# Side-chain changes in a minibinder against an HPt domain

The surface this binder covers is mostly helical: a hydrophobic patch of leucine, valine, phenylalanine and methionine, an adjoining stretch of small alanine and glycine residues, and a rim of polar and charged side chains. It belongs to an HPt domain-containing protein from Alphaproteobacteria. All structures and binding effects described here are predicted by computation, and none has been measured.

Target sequence: MRGPIDLAHLSRQTLGDHNLELEVLRLFDEMSHVYYGRLETSTTVPDLLTNLHTLKGAAAGIGAFGLAELARVTESELRAGAPVNPERIDDLHVAVEELSAFIAQRLRQQDAA

Starting binder sequence: STPEETIARIKRAQKVDKKKIKELKEKLESGSSENIEEDKDNLNFYKDFYALFEDMKQYIKSQ

Folding the sequences together gives this model.
């Protein structure tokens, strides 16, 4: 799993402020676990859609386009009337954890400098 | 960086975002867009980023 976040995208949005980039990565790691937690405990289709939309938007904002696409597909299936697919929810969890590992590695690399 | 410094930096980045959003909305509403789908995609992109930064500021304040 190399490059689950488009770092060039993130750098543009943080105006080249490297310290802000690292802070945003740290914040996103924390917040993505909150967002996934809300999704996992959702009990209605409107709640699922709301929480999927939030995760999709946050992932797209940070440049985690793979995670954003997975959230978009899951959202699309629900809007088409399909029941929630627990494998989709598991896939989202895996993607969040892989993103978390990528962020941790990036932060470790910057600390070693 | 202190939480206050991070929030201030986020606000500065959001200012650029807000300007881009306004420009794209006006372009789409006025019918002056040369590529409607591209401009819609870019608008959603900046909206998503702006919303993420709003959530981050609230997250920082709640800590």
């Amino acid at each position: 799993m190399r490059g689950p976040i488009d770092l060039a995208h993130l750098s543009r949005q943080t105006l080249g402020d490297h310290n802000l980039e690292l802070e945003v990565l740290r914040l996103f790691d924390e917040m993505s676990h909150v967002y996934y937690g809300r999704l996992e405990t959702s009990t209605t289709v409107p709640d699922l859609l709301t929480n999927l939309h939030t995760l999709k938007g946050a992932a797209a904002g940070i440049g985690a386009f793979g995670l954003a696409e997975l959230a978009r597909v899951t959202e699309s299936e629900l809007r088409a009337g399909a029941p929630v697919n627990p494998e989709r929810i598991d896939d989202l969890h895996v993607a969040v954890e892989e993103l978390s590992a990528f962020i941790a590695q990036r932060l470790r690399q910057q600390d070693a400098a | 960086s202190t939480p206050e410094e991070t929030i201030a930096r986020i606000k500065r980045a959001q200012k650029v975002d807000k300007k881009k959003i306004k420009e794209l909305k006006e372009k789409l509403e006025s019918g002056s867009s040369e590529n409607i789908e591209e401009d819609k995609d870019n608008l959603n992109f900046y909206k998503d980023f702006y919303a993420l930064f709003e959530d981050m500021k609230q997250y920082i304040k709640s800590q």

The 63-residue binder meets the target with two helices. From helix 1, Arg9, Ala13 and Val16 reach the target's loop residues Leu15 and Asp17 and the nearby Leu20. Helix 2 supplies the other contacts, from Phe45 to Ile60. Each design changes the working design, meaning the best binder so far, and is compared with it.

Design 1. With p.Ala13Val in helix 1 and p.Asp55Ile in helix 2, predicted binding is weaker. Binder Ala13 rests against target Leu15, whereas the valine only grazes target Gln13 and Leu20. Binder Ile55 trades the aspartate's hydrogen bond to target Tyr35 for packing against Met31, Tyr35, Thr54, Gly57 and Ala58. The added packing may not repay the lost bond, but either change could be responsible. The starting binder remains the working design.

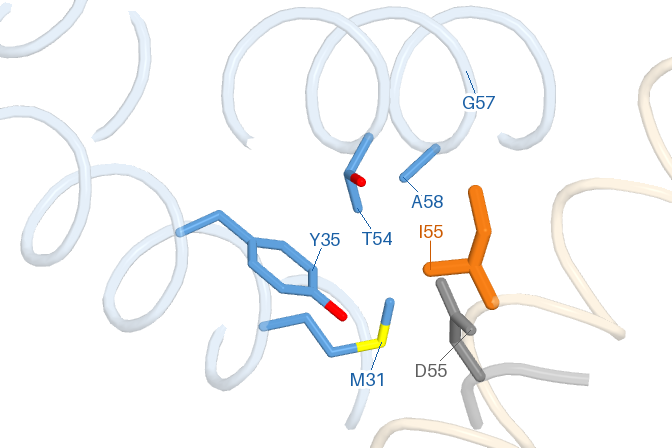
Binder p.Asp55Ile is shown with target Met31, Tyr35, Thr54, Gly57 and Ala58, with the old side chain gray, the new one orange and target residues blue. Each close-up shows one of several predicted models, with close polar atoms joined by dashes; some don't hold up in repeat predictions, and the text doesn't count them.

Design 2. Pairing p.Val16Ile in helix 1 with p.Asp55Pro is computed to be strongly unfavorable. Binder residue 16 touches target Leu15 either way, while the proline gives up the hydrogen bond to target Tyr35 and lies against Thr54. Proline also lacks the backbone NH that a helix uses for hydrogen bonding, making it the likelier cause. Neither change is kept.

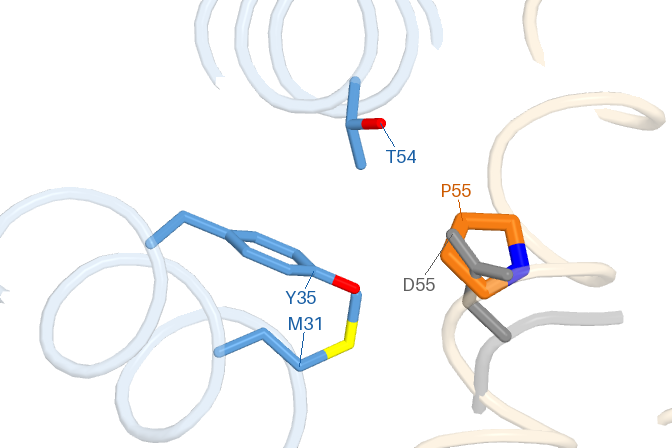
Binder p.Asp55Pro is shown with target Met31, Tyr35 and Thr54.

Design 3. The helix 2 changes p.Leu52Lys and p.Asp55Ile come out far behind in the prediction. Binder Leu52 ordinarily sits against target Ala58, Gly61 and Ile62, but the altered binder cannot be placed reliably, so its contacts are unknown. Burying a charged lysine on that nonpolar surface is plausibly costly, although the isoleucine may contribute. Both are discarded.

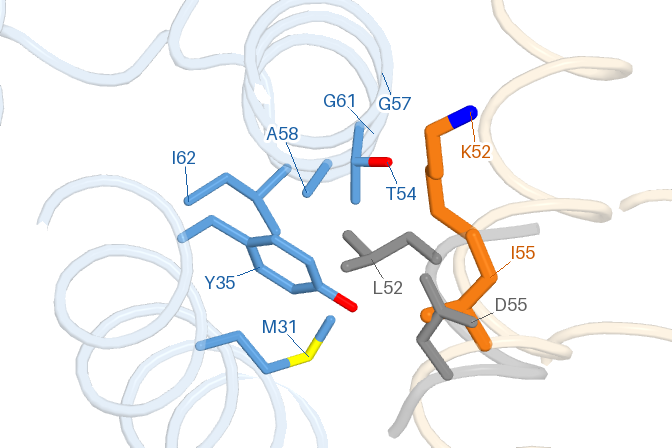
Binder p.Leu52Lys and p.Asp55Ile appear with target residues including Tyr35, Ala58, Gly61 and Ile62.

Design 4. Combining p.Ala13Val with p.Asn44Lys in helix 2 makes predicted binding stronger. The larger binder Val13 keeps the contact with target Leu15 and also reaches Thr14. Binder residue 44 has no lasting partner before or after, and binder Phe49 loses its contact with target Gly61. Better coverage of the loop's edge is a reasonable explanation, but the same valine sits differently in design 1, and the credit cannot be divided. Both changes enter the working design.

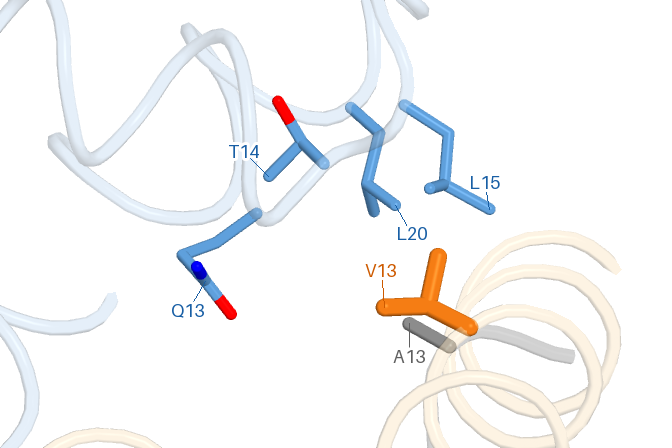
Binder p.Ala13Val is shown with target Gln13, Thr14, Leu15 and Leu20.

Design 5. On its own, p.Phe49Leu in helix 2 comes out ahead in the prediction. The phenylalanine contacts target Leu10 and Gln13; the leucine contacts Gln13 and Gly61. Its neighbors adjust: binder Phe45 exchanges target Phe65 for Gly61, binder Asp48 moves from target Ala60 to Gly57, and binder Tyr46 leaves target Gln13. A smaller side chain may let the helix settle better, even though binder Lys44 now approaches the like charge of target Lys56. The leucine is carried forward.

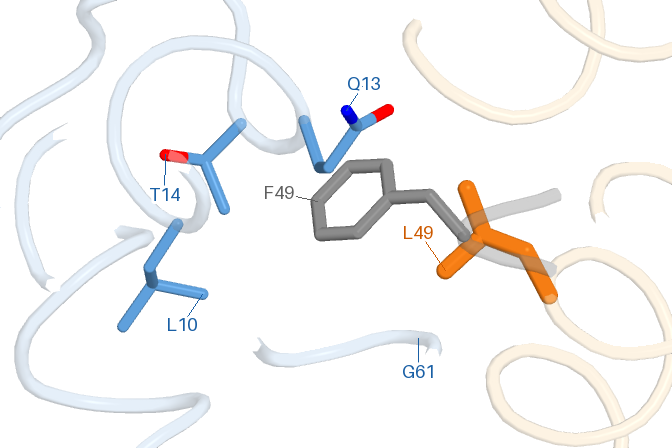
Binder p.Phe49Leu is drawn with target Leu10, Gln13, Thr14 and Gly61.

Design 6. Predicted binding is much weaker with p.Asp48Phe and p.Leu52Tyr, both in helix 2. In the working design, binder Asp48 lies against target Gly57, and binder Leu52 against target Phe28 and Ala58. With the two rings, no dependable arrangement of the complex emerges. Glycine and alanine let helices approach closely, so bulky replacements may hold the surfaces apart. The pair is dropped.

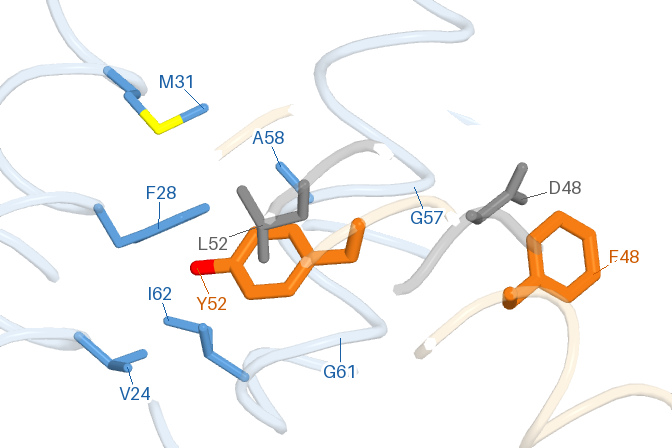
Binder p.Leu52Tyr and p.Asp48Phe appear with target residues including Phe28, Gly57, Ala58 and Gly61.

Design 7. Near the end of helix 2, p.Met56Trp with p.Ile60Val is computed to be highly unfavorable. Binder Met56 spans target Val24, Leu27, Phe28 and Met31. Tryptophan keeps the last two and reaches Ile62, but the binder shifts and its Asp48 leaves target Gly57. Binder residue 60 still touches target Leu27. The rigid indole probably fits this patch less well than flexible methionine, though the valine's share is unknown. Neither is retained.

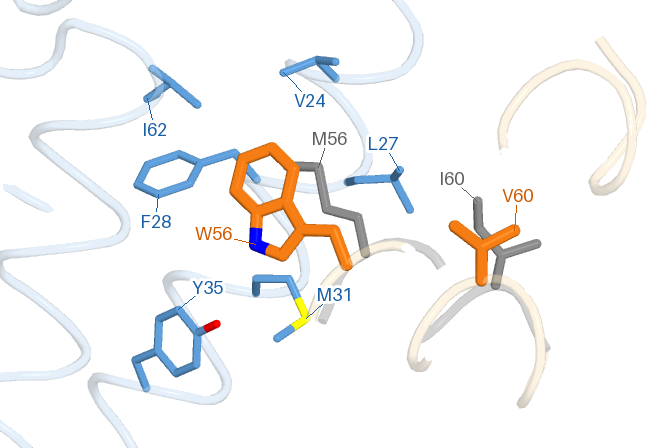
Binder p.Met56Trp and p.Ile60Val are shown with target Val24, Leu27, Phe28, Met31, Tyr35 and Ile62.

Design 8. Together, p.Phe45Thr and p.Met56Val in helix 2 fall far behind in the prediction. Binder Phe45 covers target His9, Gln13 and Gly61, whereas threonine only brushes the first two. Binder Val56 holds target Leu27 and Met31 but loses Val24 and Phe28. Both replacements are shorter and beta-branched, so reduced packing and a less stable helix are both possible causes. The working design stands.

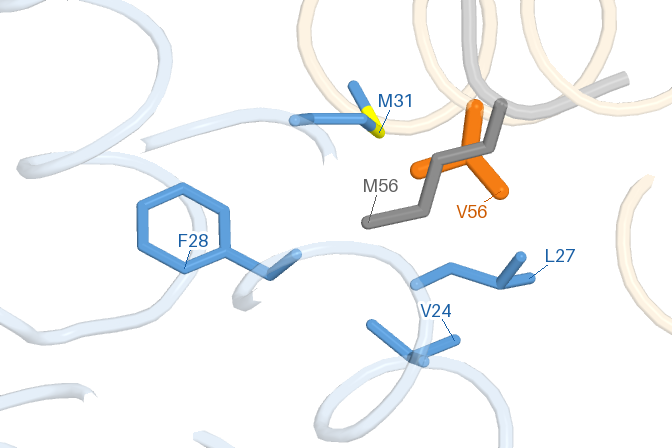
Binder p.Met56Val is drawn with target Val24, Leu27, Phe28 and Met31.

Design 9. The single change p.Phe53Tyr in helix 2 weakens predicted binding. The phenylalanine makes only light contact with target Gln13 and Val24, and tyrosine adds an equally light one with Thr14. These contacts do little to explain the result; the hydroxyl may be partly buried without a hydrogen-bond partner. The binder keeps Phe53.

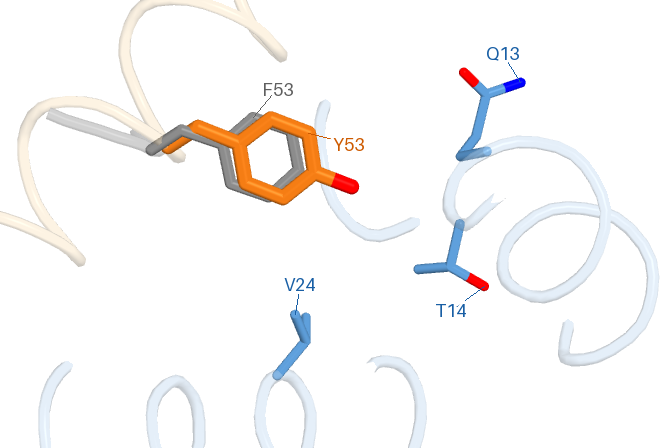
Binder p.Phe53Tyr is shown with target Gln13, Thr14 and Val24.

Design 10. Introducing p.Phe45Asn and p.Leu49Asn leaves predicted binding about the same. Binder residue 45 loses its packing against target His9, Gln13 and Gly61. Binder Asn49 leaves target Gly61, stays against Gln13 and forms a hydrogen bond to His9, while binder Leu52 picks up target Gly61 and Ile62. Gains may offset losses, which suggests that this rim accepts polar side chains and that Met56 was the binder's costlier loss in design 8. Neither asparagine is adopted.

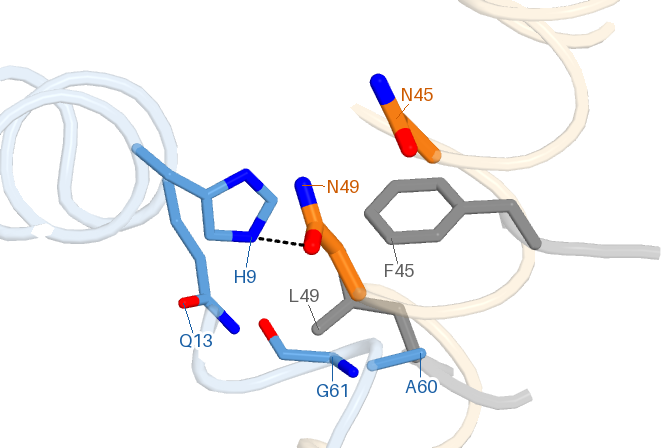
Binder p.Leu49Asn and p.Phe45Asn appear with target His9, Gln13, Ala60 and Gly61.

Design 11. With p.Arg9Leu in helix 1 and p.Tyr59Phe in helix 2, predicted binding is far weaker. Binder Leu9 still touches target Leu20 but cannot make the arginine's salt bridge to Asp17. Binder Phe59 stays against target Leu27, Glu30 and Met31 but lacks the hydroxyl that bonds to Glu30. The hydrogen bond from binder Asp55 to target Tyr35 disappears too. Since most packing survives, the polar links seem to matter, at least collectively. Both changes are rejected.

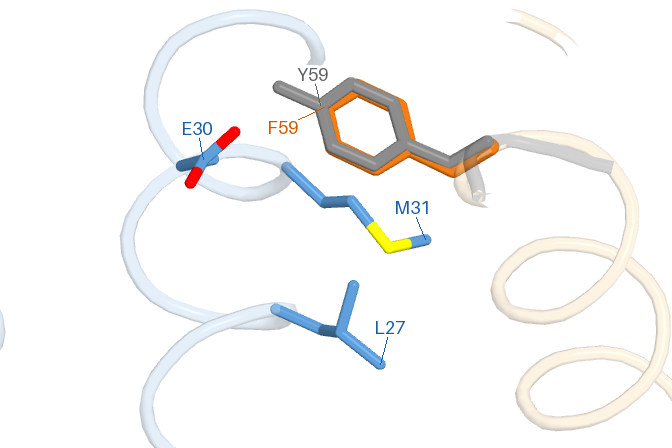
Binder p.Tyr59Phe is drawn with target Leu27, Glu30 and Met31.

Design 12. Two swaps between isomers, p.Ile10Leu in helix 1 and p.Leu52Ile, are computed to be unfavorable. Binder residue 10 makes fuller contact with target Leu20, and binder residue 52 moves from target Phe28 and Ala58 to Tyr35, Ala58 and Ile62. Binder Phe53 settles against target Val24, while binder Thr6 leaves target Glu23. The contacts offer no clear cause, although isoleucine's branching near the backbone may suit this site less well. The working design is unchanged.

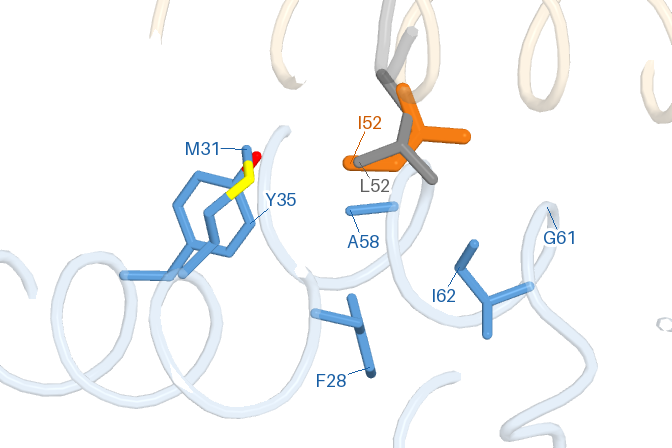
Binder p.Leu52Ile appears with target residues including Phe28, Tyr35, Ala58 and Ile62.

Design 13. Taken alone, p.Phe53Ser comes out far behind in the prediction. The binder adopts a different placement, with serine skimming target Leu27 and Met31 where the ring skims Gln13 and Val24. Despite its light contacts, the phenylalanine may support the binder's shape or orientation, a role that neither serine nor tyrosine seems to fill as well. It stays in place.

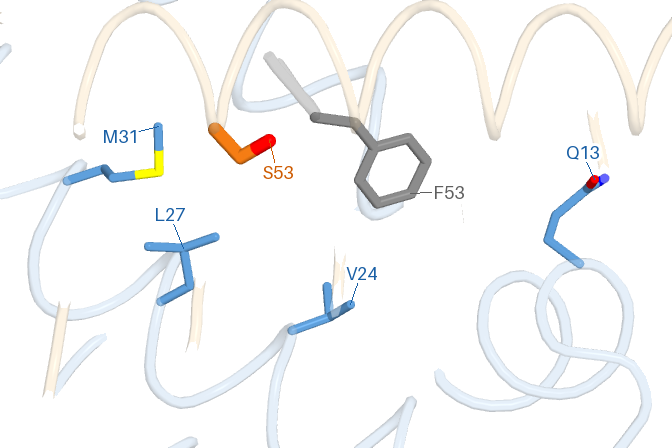
Binder p.Phe53Ser is shown with target Gln13, Val24, Leu27 and Met31.

Design 14. The combination of p.Asp48Thr and p.Leu52Phe greatly weakens predicted binding. Binder Phe52 adds target Val24, Gly61 and Ile62 to the leucine's Phe28 and Ala58. However, binder Thr48 only grazes target Gly57 and Ala60, binder Phe45 leaves target Gly61, and binder Asp55 loses its bond to target Tyr35. The ring may gain its contacts at its neighbors' expense, though the threonine could also be at fault. Neither goes forward.

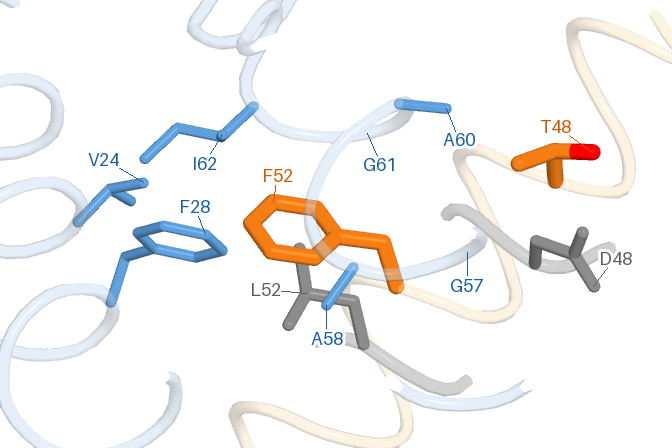
Binder p.Leu52Phe and p.Asp48Thr appear with target residues including Val24, Phe28, Gly57, Ala58 and Ala60.

Design 15. By itself, p.Leu52Asn is computed to be strongly unfavorable. The leucine's packing against target Phe28 and Ala58 gives way to faint contact with Ala58 and Gly61. Binder Asn42 and Phe45 gain contacts with target Arg12, evidently without making up the difference. This isolated change suggests that binder position 52 needs a hydrophobic side chain, since an amide would shed water here for little return. Leucine is retained.

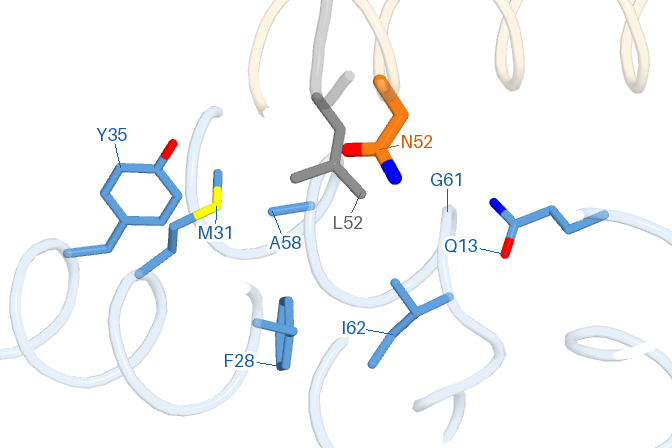
Binder p.Leu52Asn is drawn with target residues including Phe28, Ala58, Gly61 and Ile62.

Design 16. When p.Leu52Phe accompanies p.Asp55Glu, predicted binding is much weaker. The ring contacts target Ala58, Gly61 and Ile62, but binder residues 52 and 56 both lose target Phe28. Glutamate preserves the aspartate's charge but not its hydrogen bond, merely brushing target Met31 and Tyr35. As in design 14, crowding by the ring is plausible but is not tested alone. Both changes are set aside.

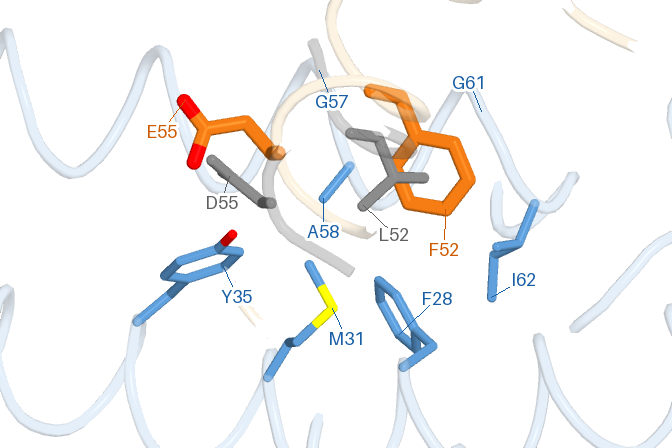
Binder p.Leu52Phe and p.Asp55Glu appear with target residues including Phe28, Met31, Tyr35 and Ala58.

Design 17. The pair p.Glu26Lys in helix 1 and p.Leu49Ser comes out ahead in the prediction. Binder Ser49 replaces the leucine's packing against target Gln13 and Gly61 with a hydrogen bond to Gln13. Target Arg12 gains a hydrogen bond from binder Asn42 and contact with binder Phe45. Binder Lys44 moves away from target Lys56, though binder Val13 loses target Thr14. A small polar residue may suit this rim, but binder residue 26, which has no regular target contact in either form, could contribute indirectly. Both changes join the working design.

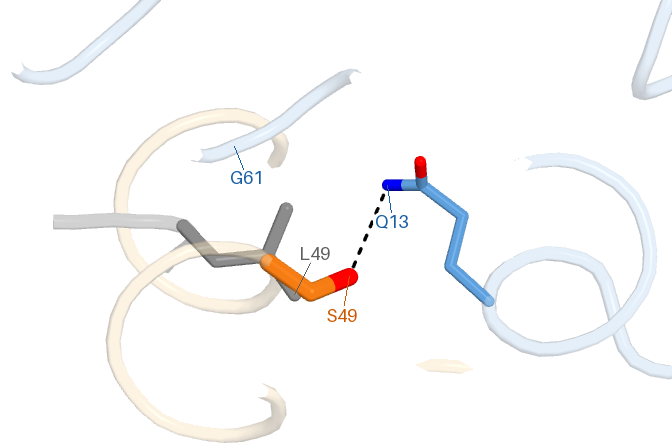
Binder p.Leu49Ser is shown with target Gln13 and Gly61.

Design 18. With p.Lys27Ala in helix 1 and p.Lys47Glu in helix 2, the prediction is essentially level. Neither binder position engages the target consistently, before or after, which probably explains why the shift in charge matters so little. The working design keeps both lysines.

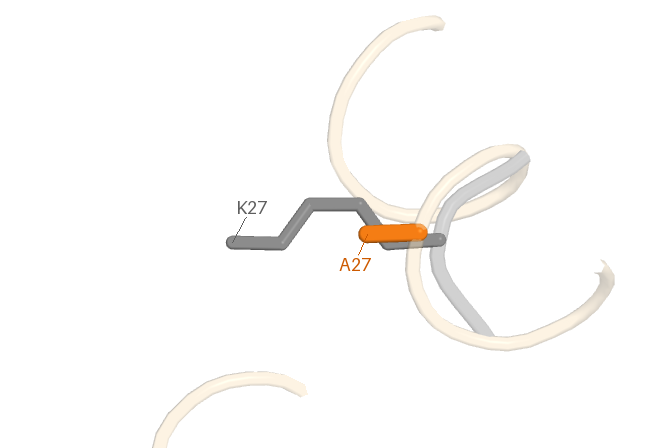
Binder p.Lys27Ala is shown with no target residue near enough to draw.

Design 19. The lone change p.Asp55Trp is computed to be unfavorable. In the working design, binder Asp55 now sits only lightly against target Met31 and Tyr35. Tryptophan covers both, reaches Thr54 and Ala58, and forms a hydrogen bond to Tyr35, while binder Asp48 loses target Ala60. The richer contacts do not account for the result, and the aspartate stays.

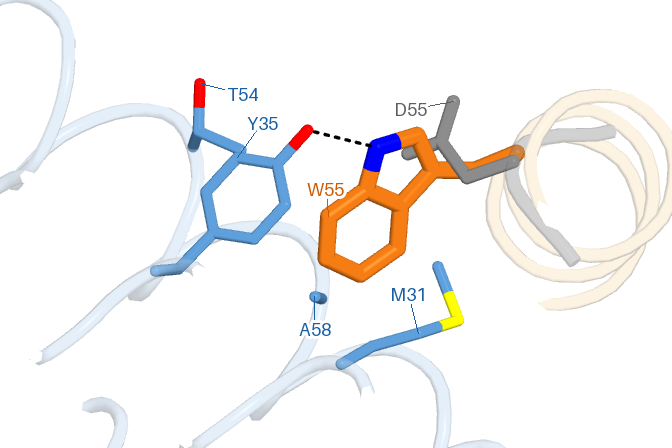
Binder p.Asp55Trp is drawn with target Met31, Tyr35, Thr54 and Ala58.

The best overall is design 17, which carries p.Ala13Val, p.Glu26Lys, p.Asn44Lys and p.Phe49Ser relative to the start. Its predicted binding is far stronger than the starting binder's, and its interface is modelled with confidence.

Final binder sequence: STPEETIARIKRVQKVDKKKIKELKKKLESGSSENIEEDKDNLKFYKDSYALFEDMKQYIKSQ

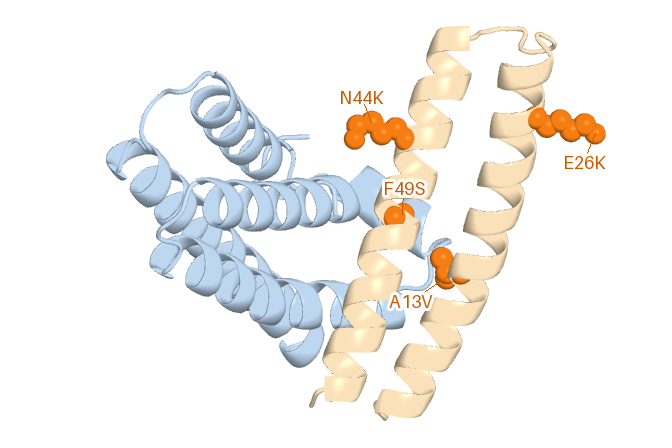
The whole final complex is shown with the target pale blue, the binder pale orange and the side chains that differ from the start as orange spheres.

Against this target, the predictions favor a hydrophobic center of moderate size: binder Leu52 against target Ala58, Gly61 and Ile62, and binder Met56 across target Val24, Leu27, Phe28 and Met31, supported by binder Phe53 and Ile60. Single changes back the choices at 52 and 53, while the case for 56 and 60 rests on paired changes.

Around that center, they favor matched polar partners: binder Arg9 with target Asp17, binder Tyr59 with target Glu30, and aspartate at binder position 55 near target Tyr35. Binder position 49 fares better with something smaller than phenylalanine, such as a serine that bonds to target Gln13. In the best design, binder Val13 and Val16 also cover target Leu15, and binder Asn42 and Phe45 meet target Arg12.

The predictions argue against polar or aromatic residues at binder position 52, much larger or shorter ones at 56, hydroxyl-bearing replacements at 53, proline within helix 2, and removing the polar groups at 9 and 59 together. They also warn against enlarging a side chain merely to touch more of the target, since several designs that do so come out behind.